# Reading a minibinder's interface with pseudoazurin

Our target is pseudoazurin from Roseomonas, a member of a family of small copper-containing electron carriers.

Target sequence: MRNSTRAIAGLLMAGAMLGGPALAAEHEVRMLDRGEAGMMVFEPSLLRIAPGDSLRFRASNPGHNAESIPAMAPEGAPLFKGRMNEEITVTFDRPGIYGIQCKPHYGMGMVGLVVVGEGEAARANLEQARAASHPTRARERFQRMFQGLGD

Starting binder: QQQREEEIDRKVDEYMQKLEEKFQEFLEQQEQQQGGQLSDKQLEKFFDAFLKEKEKLLKKYRKKLEQQ

Structure prediction before any mutation:
């Protein structure tokens, strides 16, 4: 009796092990005085993450914080506000578009955009998020980030 | 000893926040005075000067706290 069924099952089990169980991911965001996009940046500044993922903000240079832009959050989503130099970790459960700022450098354009989820759920508050008012440099950076969402 | 270092760190962070707020106020005043947004080159020059002053003031403040 050949073990052809076990060989086929072994191949299927090997394929199933490639991905492993899906676990919530933690993404690193650096808070920088200078980065690729210029001065006062989150890197990356635009993130696409799954619901349940977290962002960990790293104080790579001193003098920054990470906090919500309330006008750019899905209805009912919890807001957050890190202290100066605090390396907070924030879990994003509700799909949608979230704006993030470094409060002292908001006028210098230190902002980030987090897209949680996919499809219509991730874009449910897109018009609200686009309508938020910002200082010129932050507005220009958000416009570029929104263009990056394009499709 | 560890508590003292953490208290000094907290006080330095509070002072740093005040320095950053003053710098933001300074930039707003400069934009108001010239009637428009600072250029990238102007902003970089002001920021470089601010970083030097911030570093000096924070070191001096920390040293003062450590001597108490």
């Amino acid at each position: 009796m050949r073990n052809s069924t076990r060989a086929i099952a072994g191949l299927l089990m090997a394929g199933a092990m490639l991905g492993g169980p899906a676990l919530a991911a933690e993404h690193e965001v650096r808070m920088l005085d200078r980065g690729e996009a210029g001065m006062m940046v989150f890197e990356p500044s635009l993130l696409r993450i799954a619901p349940g993922d977290s962002l960990r903000f790293r104080a790579s240079n001193p003098g920054h914080n990470a906090e919500s832009i309330p006008a750019m959050a899905p209805e009912g989503a919890p807001l957050f506000k890190g202290r100066m130099n605090e390396e907070i970790t924030v879990t994003f459960d509700r799909p949608g578009i979230y704006g993030i700022q470094c409060k002292p450098h908001y006028g210098m354009g230190m902002v980030g955009l987090v897209v949680v989820g996919e499809g219509e759920a991730a874009r449910a508050n897109l018009e609200q998020a686009r309508a938020a008012s910002h200082p010129t440099r932050a507005r220009e950076r958000f416009q570029r980030m929104f263009q990056g969402l394009g499709d | 000893q560890q508590q003292r270092e953490e208290e000094i760190d907290r006080k330095v962070d509070e002072y740093m926040q005040k320095l950053e707020e003053k710098f933001q106020e300074f930039l707003e005043q400069q934009e108001q005075q010239q009637g428009g947004q600072l250029s990238d080159k102007q902003l970089e020059k002001f920021f470089d000067a601010f970083l030097k002053e911030k570093e000096k003031l924070l070191k001096k403040y920390r040293k003062k706290l450590e001597q108490q």

The 68-residue binder lays two helices across a site made mostly of loops. Helix 1 runs past the target's Pro62, Gly63, Met84, Asn85, His105 and Met108. The connecting loop meets target Thr136 and Arg137, while helix 2 covers target Met39 and Met40 and forms salt bridges with target Arg34 and Arg137.

All structures and binding effects here come from computation, not from experiment. Each variant mutates the running best, initially the starting binder, and is compared with it.

## 1. p.Glu20Asn/p.Asp48Tyr

Binder Glu20 hydrogen-bonds to target His105, and binder Asp48 pairs with target Arg34. The prediction for p.Glu20Asn/p.Asp48Tyr: a far worse binder. No reliable placement emerges. Removing both carboxylates plausibly costs polar anchors on both helices, though their shares cannot be separated.

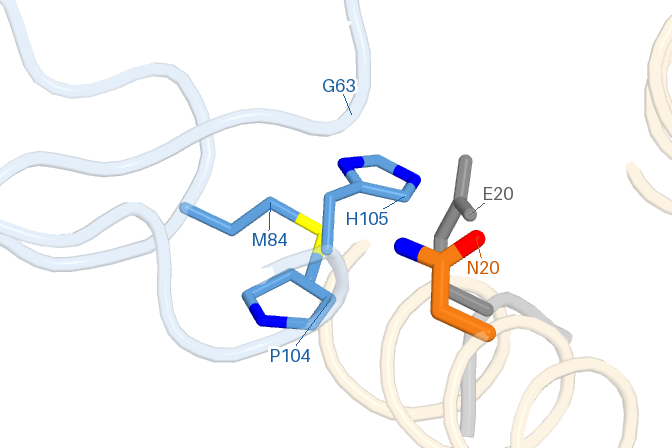
The p.Glu20Asn site with target Gly63, Met84, Pro104 and His105, showing the old side chain in gray, the new in orange and target residues in blue. Only one of the repeated predictions is pictured each time, with dashes for its possible hydrogen bonds; the text goes by what most predictions agree on, which may be fewer bonds.

## 2. p.Phe23Glu/p.Leu43Met

Binder Phe23 and Leu43 both touch target Met108, with Leu43 also reaching target Met39 and Arg137. The computed outcome for this pair is a large loss. The binding geometry becomes uncertain. A charge beside a greasy methionine may be costly, as may exchanging leucine for a more flexible chain.

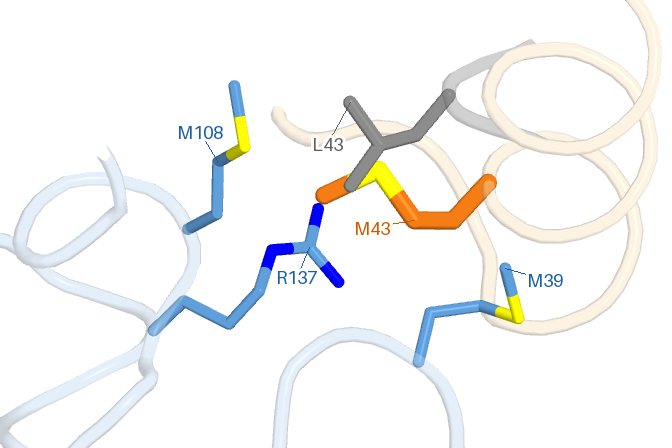
The p.Leu43Met site with target Met39, Met108 and Arg137.

## 3. p.Asp13Tyr/p.Phe23Met

Binder Asp13 hydrogen-bonds to target Asn85, while binder Phe23 rests against target Met108. With these two mutations, the binder is expected to bind much less strongly. The model finds no convincing arrangement. Tyrosine may be too bulky to replace aspartate, but the methionine could also contribute.

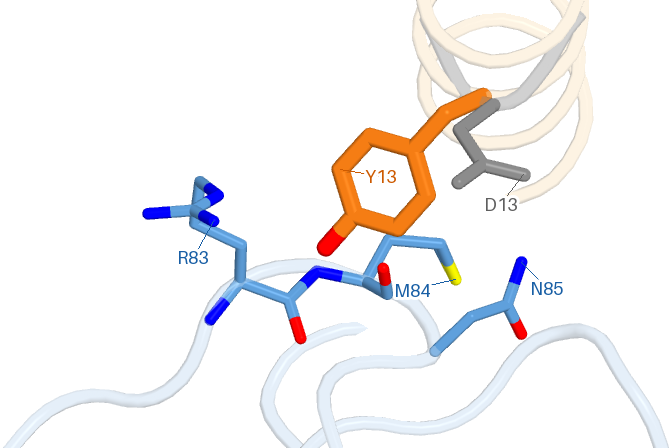
The p.Asp13Tyr site with target Arg83, Met84 and Asn85, the variant overlaid on the earlier design's pose.

## 4. p.Glu20Gln

This mutation keeps the shape of binder Glu20, the partner of target His105, but removes its charge. The model flags it as probably looser than the running best.

Gln20 bonds to the backbone of target Gly63 instead. Helix 2 gains contacts, including a salt bridge from Lys54 to target Asp33, but binder Gln17 leaves target Met84. The carboxylate's bond to histidine seems worth more than these replacements.

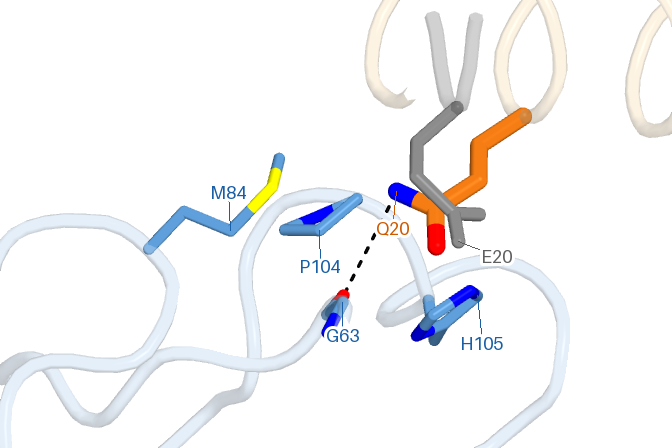
The p.Glu20Gln site with target Gly63, Met84, Pro104 and His105.

## 5. p.Phe23His

Binder Phe23, lying against target Met108, becomes a smaller, more polar ring. If p.Phe23His is introduced, binding is predicted to improve, and it becomes the running best.

His23 has no consistent target contact. Binder Glu31 gains a salt bridge to target Arg137, while binder Asp40 and Glu44 lose theirs and Leu43 leaves target Met39. The helices may settle differently, but the contacts do not clearly explain the gain.

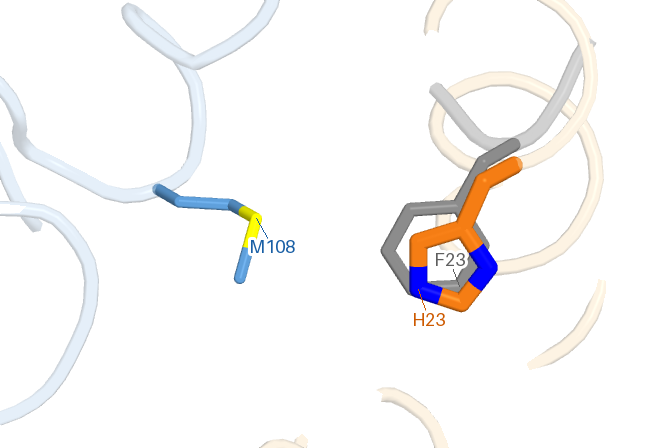
The p.Phe23His site with target Met108.

## 6. p.Gln37Pro/p.Glu44Arg

Gln37, in the binder's loop, touches target Thr136 and Arg137; binder Glu44 lies against target Met39. The modelled result: a much weaker binder. No dependable pose remains. Proline could distort the loop, and arginine could repel nearby target Arg34.

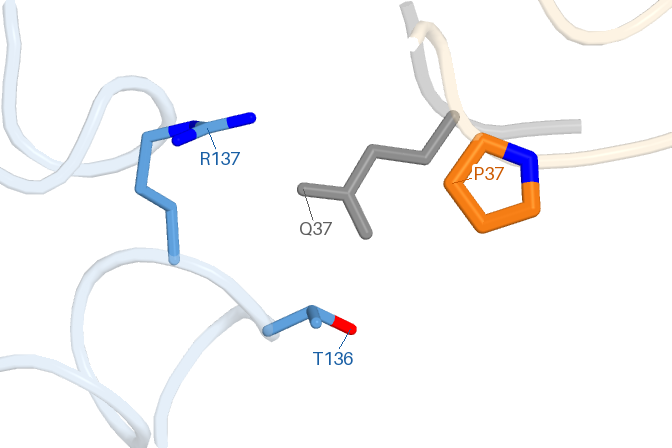
The p.Gln37Pro site with target Thr136 and Arg137.

## 7. p.Met16Asn

Binder Met16 spans target Pro62, Gly63 and Met84. Against the running best, p.Met16Asn comes out as a large predicted loss. The binder can no longer be placed with confidence, perhaps because asparagine is too short to bridge these loops.

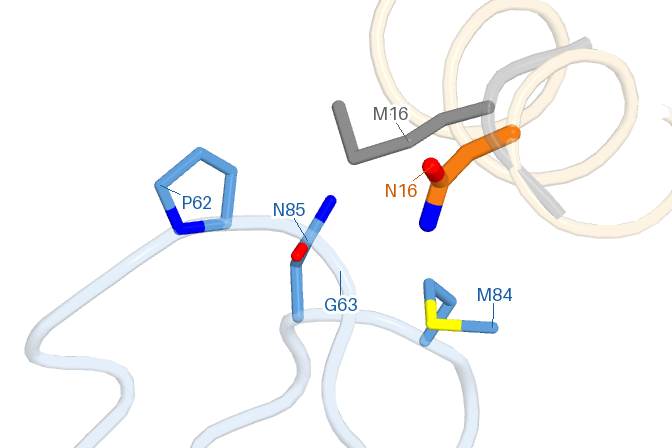
The p.Met16Asn site with target Pro62, Gly63, Met84 and Asn85.

## 8. p.Leu43Tyr

Binder Leu43 sits against target Met108 and Arg137. With tyrosine here, the binder is expected to hold the target far less tightly.

Tyr43 touches target Met39 and Met108 but not Arg137, which regains its salt bridge with binder Asp40. Contacts remain, so the likely problem is fit: a broad, hydroxyl-tipped ring in a space suited to leucine.

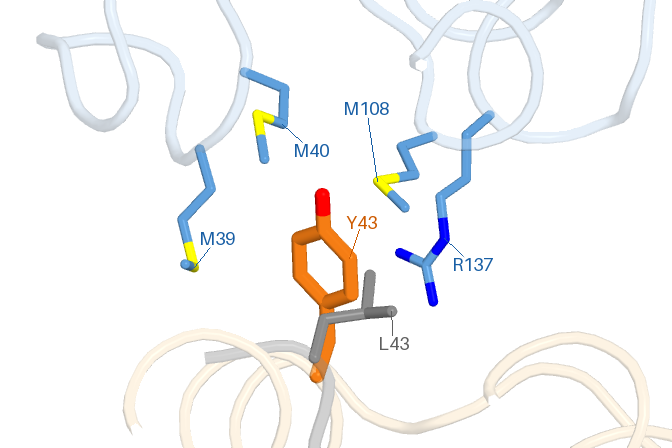
The p.Leu43Tyr site with target Met39, Met40, Met108 and Arg137.

## 9. p.Leu38Tyr/p.Lys54Glu

The backbone of binder Leu38 hydrogen-bonds to target Arg137, and binder Lys54 grazes target Pro62 and Gly63. The model marks this pair as probably far looser.

The binder shifts, leaving Tyr38 only brushing Arg137 and Glu54 without a lasting partner. Binder Phe47 leaves target Asp33 and picks up Met108. Losing the loop's hydrogen bond may matter, although either mutation could drive the movement.

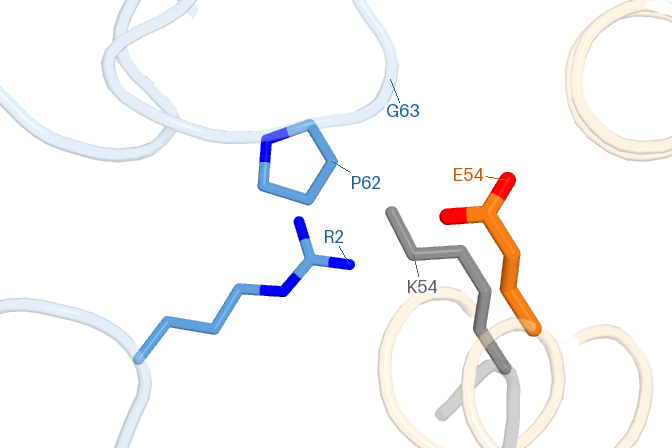
The p.Lys54Glu site with target Arg2, Pro62 and Gly63.

## 10. p.Met16Glu/p.Gln17Leu

Binder Met16 touches target Pro62, Gly63 and Met84, and its neighbor Gln17 also meets Met84. If both mutations go in, predicted binding improves, so both are carried forward.

Glu16 hydrogen-bonds to target Asn85 and the Gly63 backbone, while Leu17 nestles against target Met84 and Pro104. The two appear to trade roles, with a long polar side chain facing hydrogen-bond donors and a hydrophobic one covering nonpolar surface. The credit belongs to the pair.

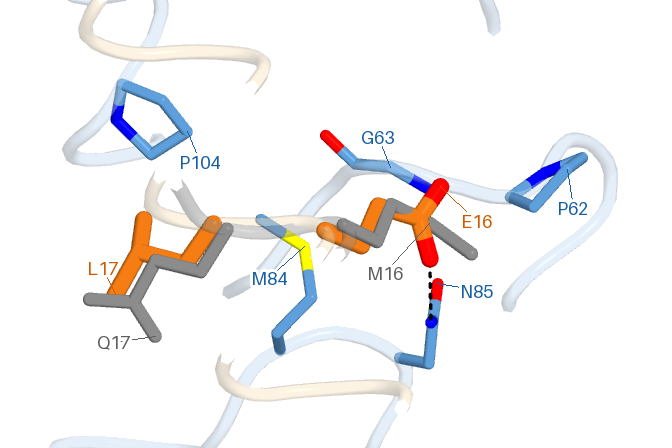
The p.Met16Glu/p.Gln17Leu sites with target Pro62, Gly63, Met84, Asn85 and Pro104.

## 11. p.Lys54Arg

Binder Lys54, on helix 2, only skims target Pro62 and Gly63. The forecast for p.Lys54Arg: a worse binder. Arginine keeps the charge and the same faint contacts, which leaves the decline unexplained.

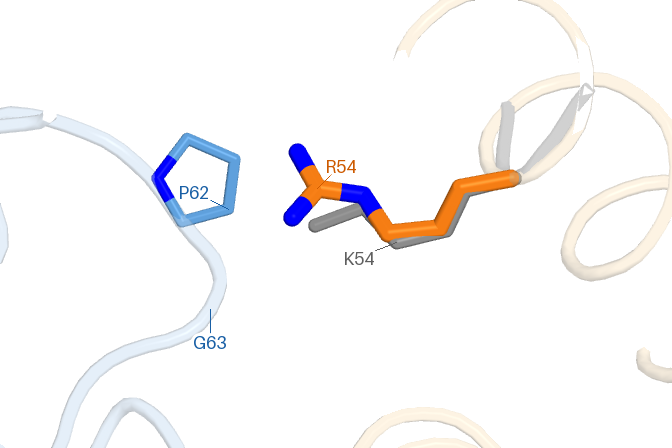
The p.Lys54Arg site with target Pro62 and Gly63.

## 12. p.Glu16Lys/p.Glu44Gly

Binder Glu16 bonds to target Gly63 and Asn85. In the running best, binder Glu44 touches target Met39 and again pairs with Arg34. The computed outcome of replacing both is a heavy loss.

No trustworthy pose is found. Lysine cannot accept hydrogen bonds as glutamate does, while glycine removes a salt bridge and tends to destabilize helices; either could be responsible.

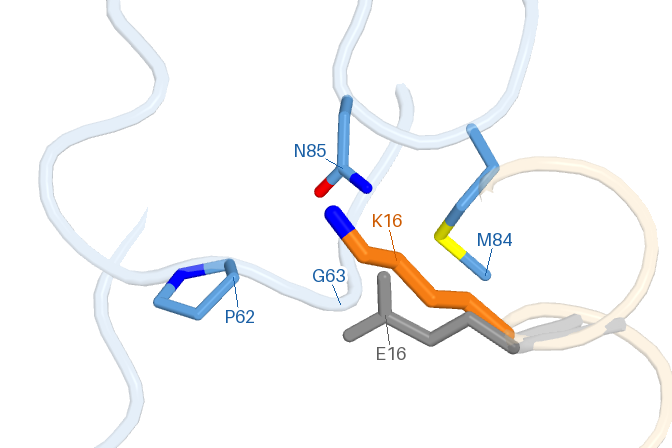
The p.Glu16Lys site with target Pro62, Gly63, Met84 and Asn85, the variant overlaid on the earlier design's pose.

## 13. p.Leu17Gln/p.Phe47Trp

Binder Leu17 covers target Met84 and Pro104, and binder Phe47 lies on target Asp33, Met39 and Met40. Mutated at both places, the binder is predicted to bind less strongly.

Gln17 keeps Met84 but loses Pro104, and Trp47 finds no new partners. Binder Leu43 also slips from target Met108 toward Arg137. Reduced hydrophobic coverage is a plausible cause, as is the larger ring.

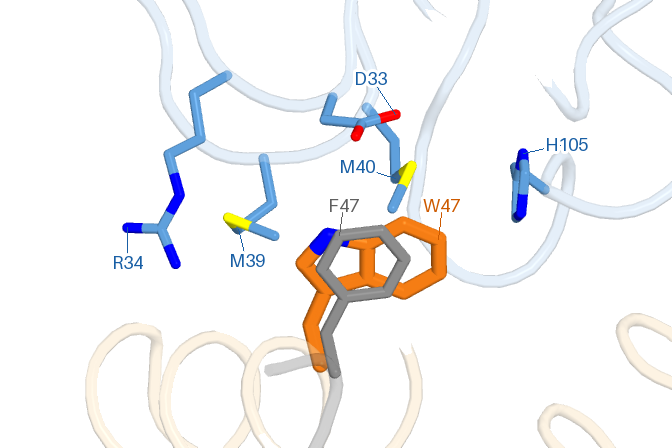
The p.Phe47Trp site with target Asp33, Arg34, Met39, Met40 and His105.

## 14. p.Glu16Asp/p.Leu27Phe

Binder Glu16 links target Gly63 and Asn85, while binder Leu27 touches target Met108. The prediction flags this variant as probably much looser.

Asp16 holds Asn85 and touches target Met84 but loses the Gly63 bond. Phe27 meets Met108 and target Arg137, while binder Gln24 and Leu43 lose Met108. Shorter reach, crowding around the methionine, or both could explain it.

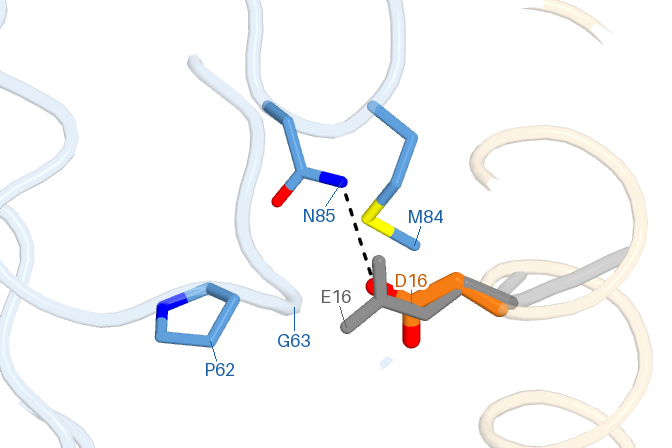
The p.Glu16Asp site with target Pro62, Gly63, Met84 and Asn85.

## 15. p.Glu20Asp

Binder Glu20 lies along target Pro104 and bonds to His105; aspartate keeps its charge on a shorter arm. If this mutation is made, binding is expected to weaken sharply.

Asp20 retains Pro104 but misses His105. The bonds from binder Asp13 to target Asn85 and binder Glu16 to target Gly63 also vanish. Alongside the glutamine result, this suggests that position 20 needs both charge and reach.

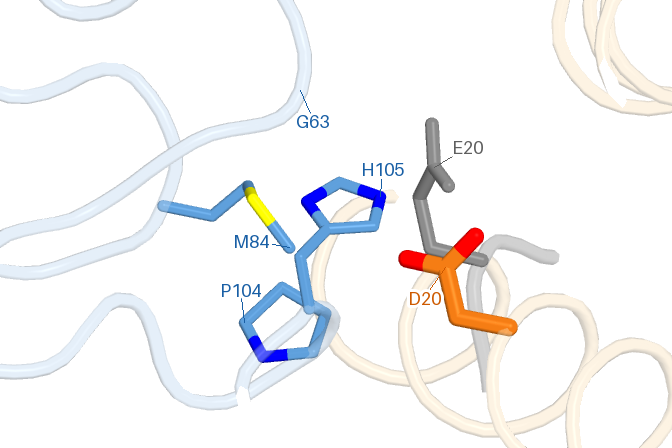
The p.Glu20Asp site with target Gly63, Met84, Pro104 and His105.

## 16. p.Glu16Ala/p.Gln24Leu

Binder Glu16 hydrogen-bonds to target Gly63 and Asn85, and binder Gln24 rests on target Met108. The modelled verdict: a far worse binder.

Ala16 merely grazes target Met84, Leu24 touches target Gly107, and both Leu24 and binder Leu43 are off Met108. Lost hydrogen bonds and poorer methionine coverage may each contribute.

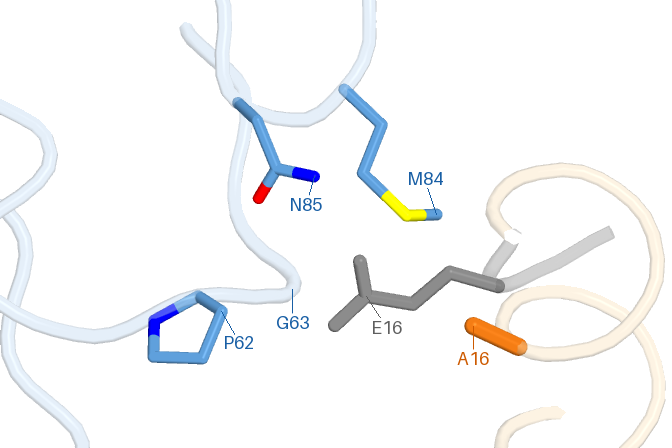
The p.Glu16Ala site with target Pro62, Gly63, Met84 and Asn85.

## 17. p.Glu20Met

Here binder Glu20, beside target Pro104 and bonded to His105, becomes a nonpolar residue of similar length. Relative to the running best, the predicted outcome is a large loss.

Met20 spreads over target Gly63, Met84 and Pro104 without the histidine bond. Binder Glu16 loses its Gly63 bond, and binder Gln24 and Leu43 leave target Met108. Extra nonpolar contact apparently cannot replace a bond that may position the whole helix.

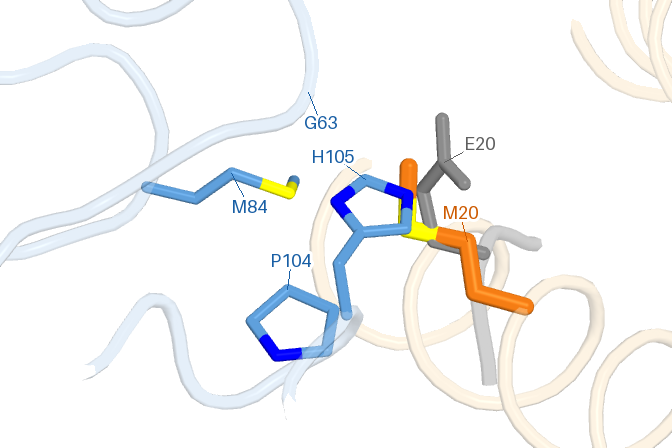
The p.Glu20Met site with target Gly63, Met84, Pro104 and His105.

## 18. p.Gln37Arg/p.Phe47Thr

Binder Gln37 touches target Arg137, and binder Phe47 covers target Asp33, Met39 and Met40. With these mutations, the binder is expected to bind more strongly, making this the running best.

Arg37 forms a salt bridge with target Glu140, despite lying against the like-charged Arg137. Thr47 touches target Met39 and Met108, and binder Asp40 replaces Glu31 as Arg137's partner. The new charge pair may help, or the smaller side chain may seat helix 2 better; neither mutation is tested alone.

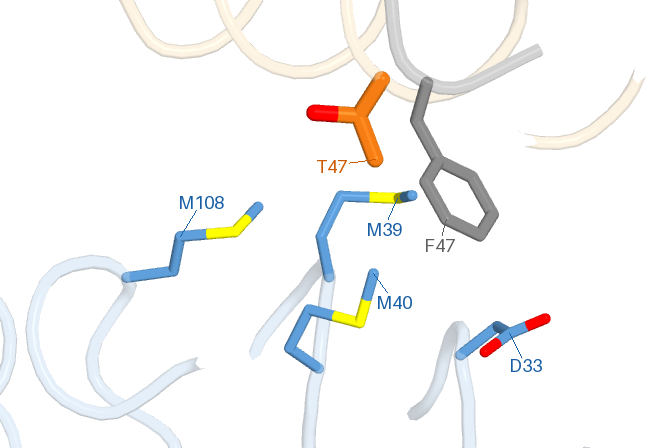
The p.Phe47Thr site with target Asp33, Met39, Met40 and Met108.

## 19. p.Leu51Glu

Binder Leu51 lies against target Asp33 and Met40. The model flags p.Leu51Glu as probably far looser. Glu51 loses Met40 and brings a negative charge close to Asp33, so repulsion likely compounds the loss of hydrophobic contact.

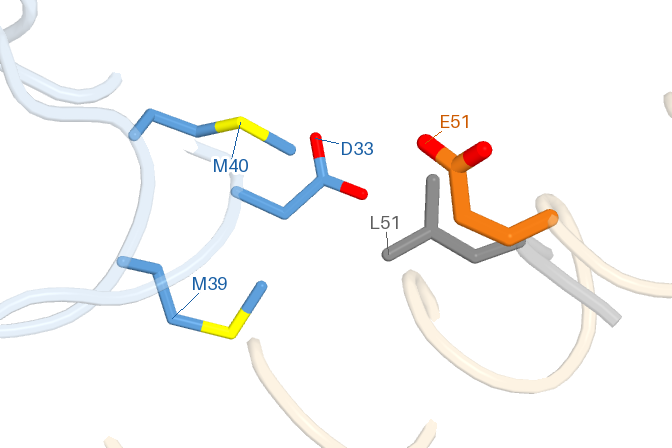
The p.Leu51Glu site with target Asp33, Met39 and Met40.

## What this target wants

The best design is variant 18, carrying p.Met16Glu/p.Gln17Leu/p.Phe23His/p.Gln37Arg/p.Phe47Thr. It is predicted to bind far better than the start, with a confidently modelled interface.

Final binder: QQQREEEIDRKVDEYELKLEEKHQEFLEQQEQQQGGRLSDKQLEKFTDAFLKEKEKLLKKYRKKLEQQ

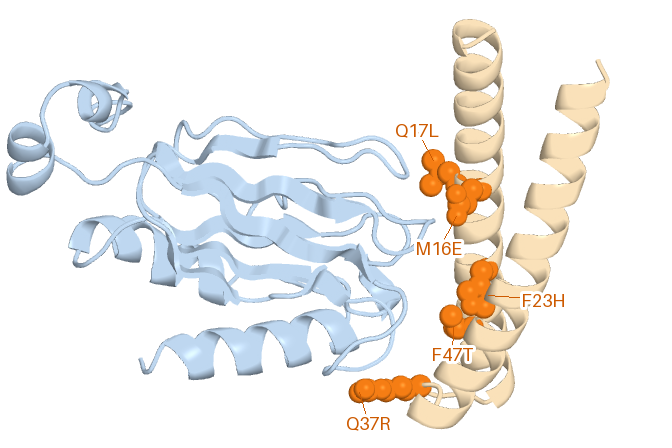
The final complex, with the target in pale blue, the binder in pale orange and side chains that differ from the start as orange spheres.

On helix 1, the predictions most clearly favor Glu20, with the charge and length to engage target His105. They also favor Glu16, bonding to target Gly63 and Asn85, combined with hydrophobic Leu17 over target Met84 and Pro104. Binder Asp13 adds a bond to Asn85, and binder Gln24 and Leu27 cover target Met108. Histidine is preferred to phenylalanine at binder position 23, for unclear reasons.

In the loop and helix 2, the predictions favor Arg37 facing target Glu140, together with a small Thr47. The target's methionines suit leucines at binder positions 43 and 51. Target Arg137 is held by binder Asp40 and the Leu38 backbone, and target Arg34 by binder Glu44 and Asp48, though these roles rest on modelled contacts and at most paired mutations.

The predictions argue against shortening position 16, shortening or neutralizing Glu20, putting tyrosine at 43 or placing an acid at 51 beside target Asp33. Even conservative swaps, such as arginine for binder Lys54, can lower predicted binding.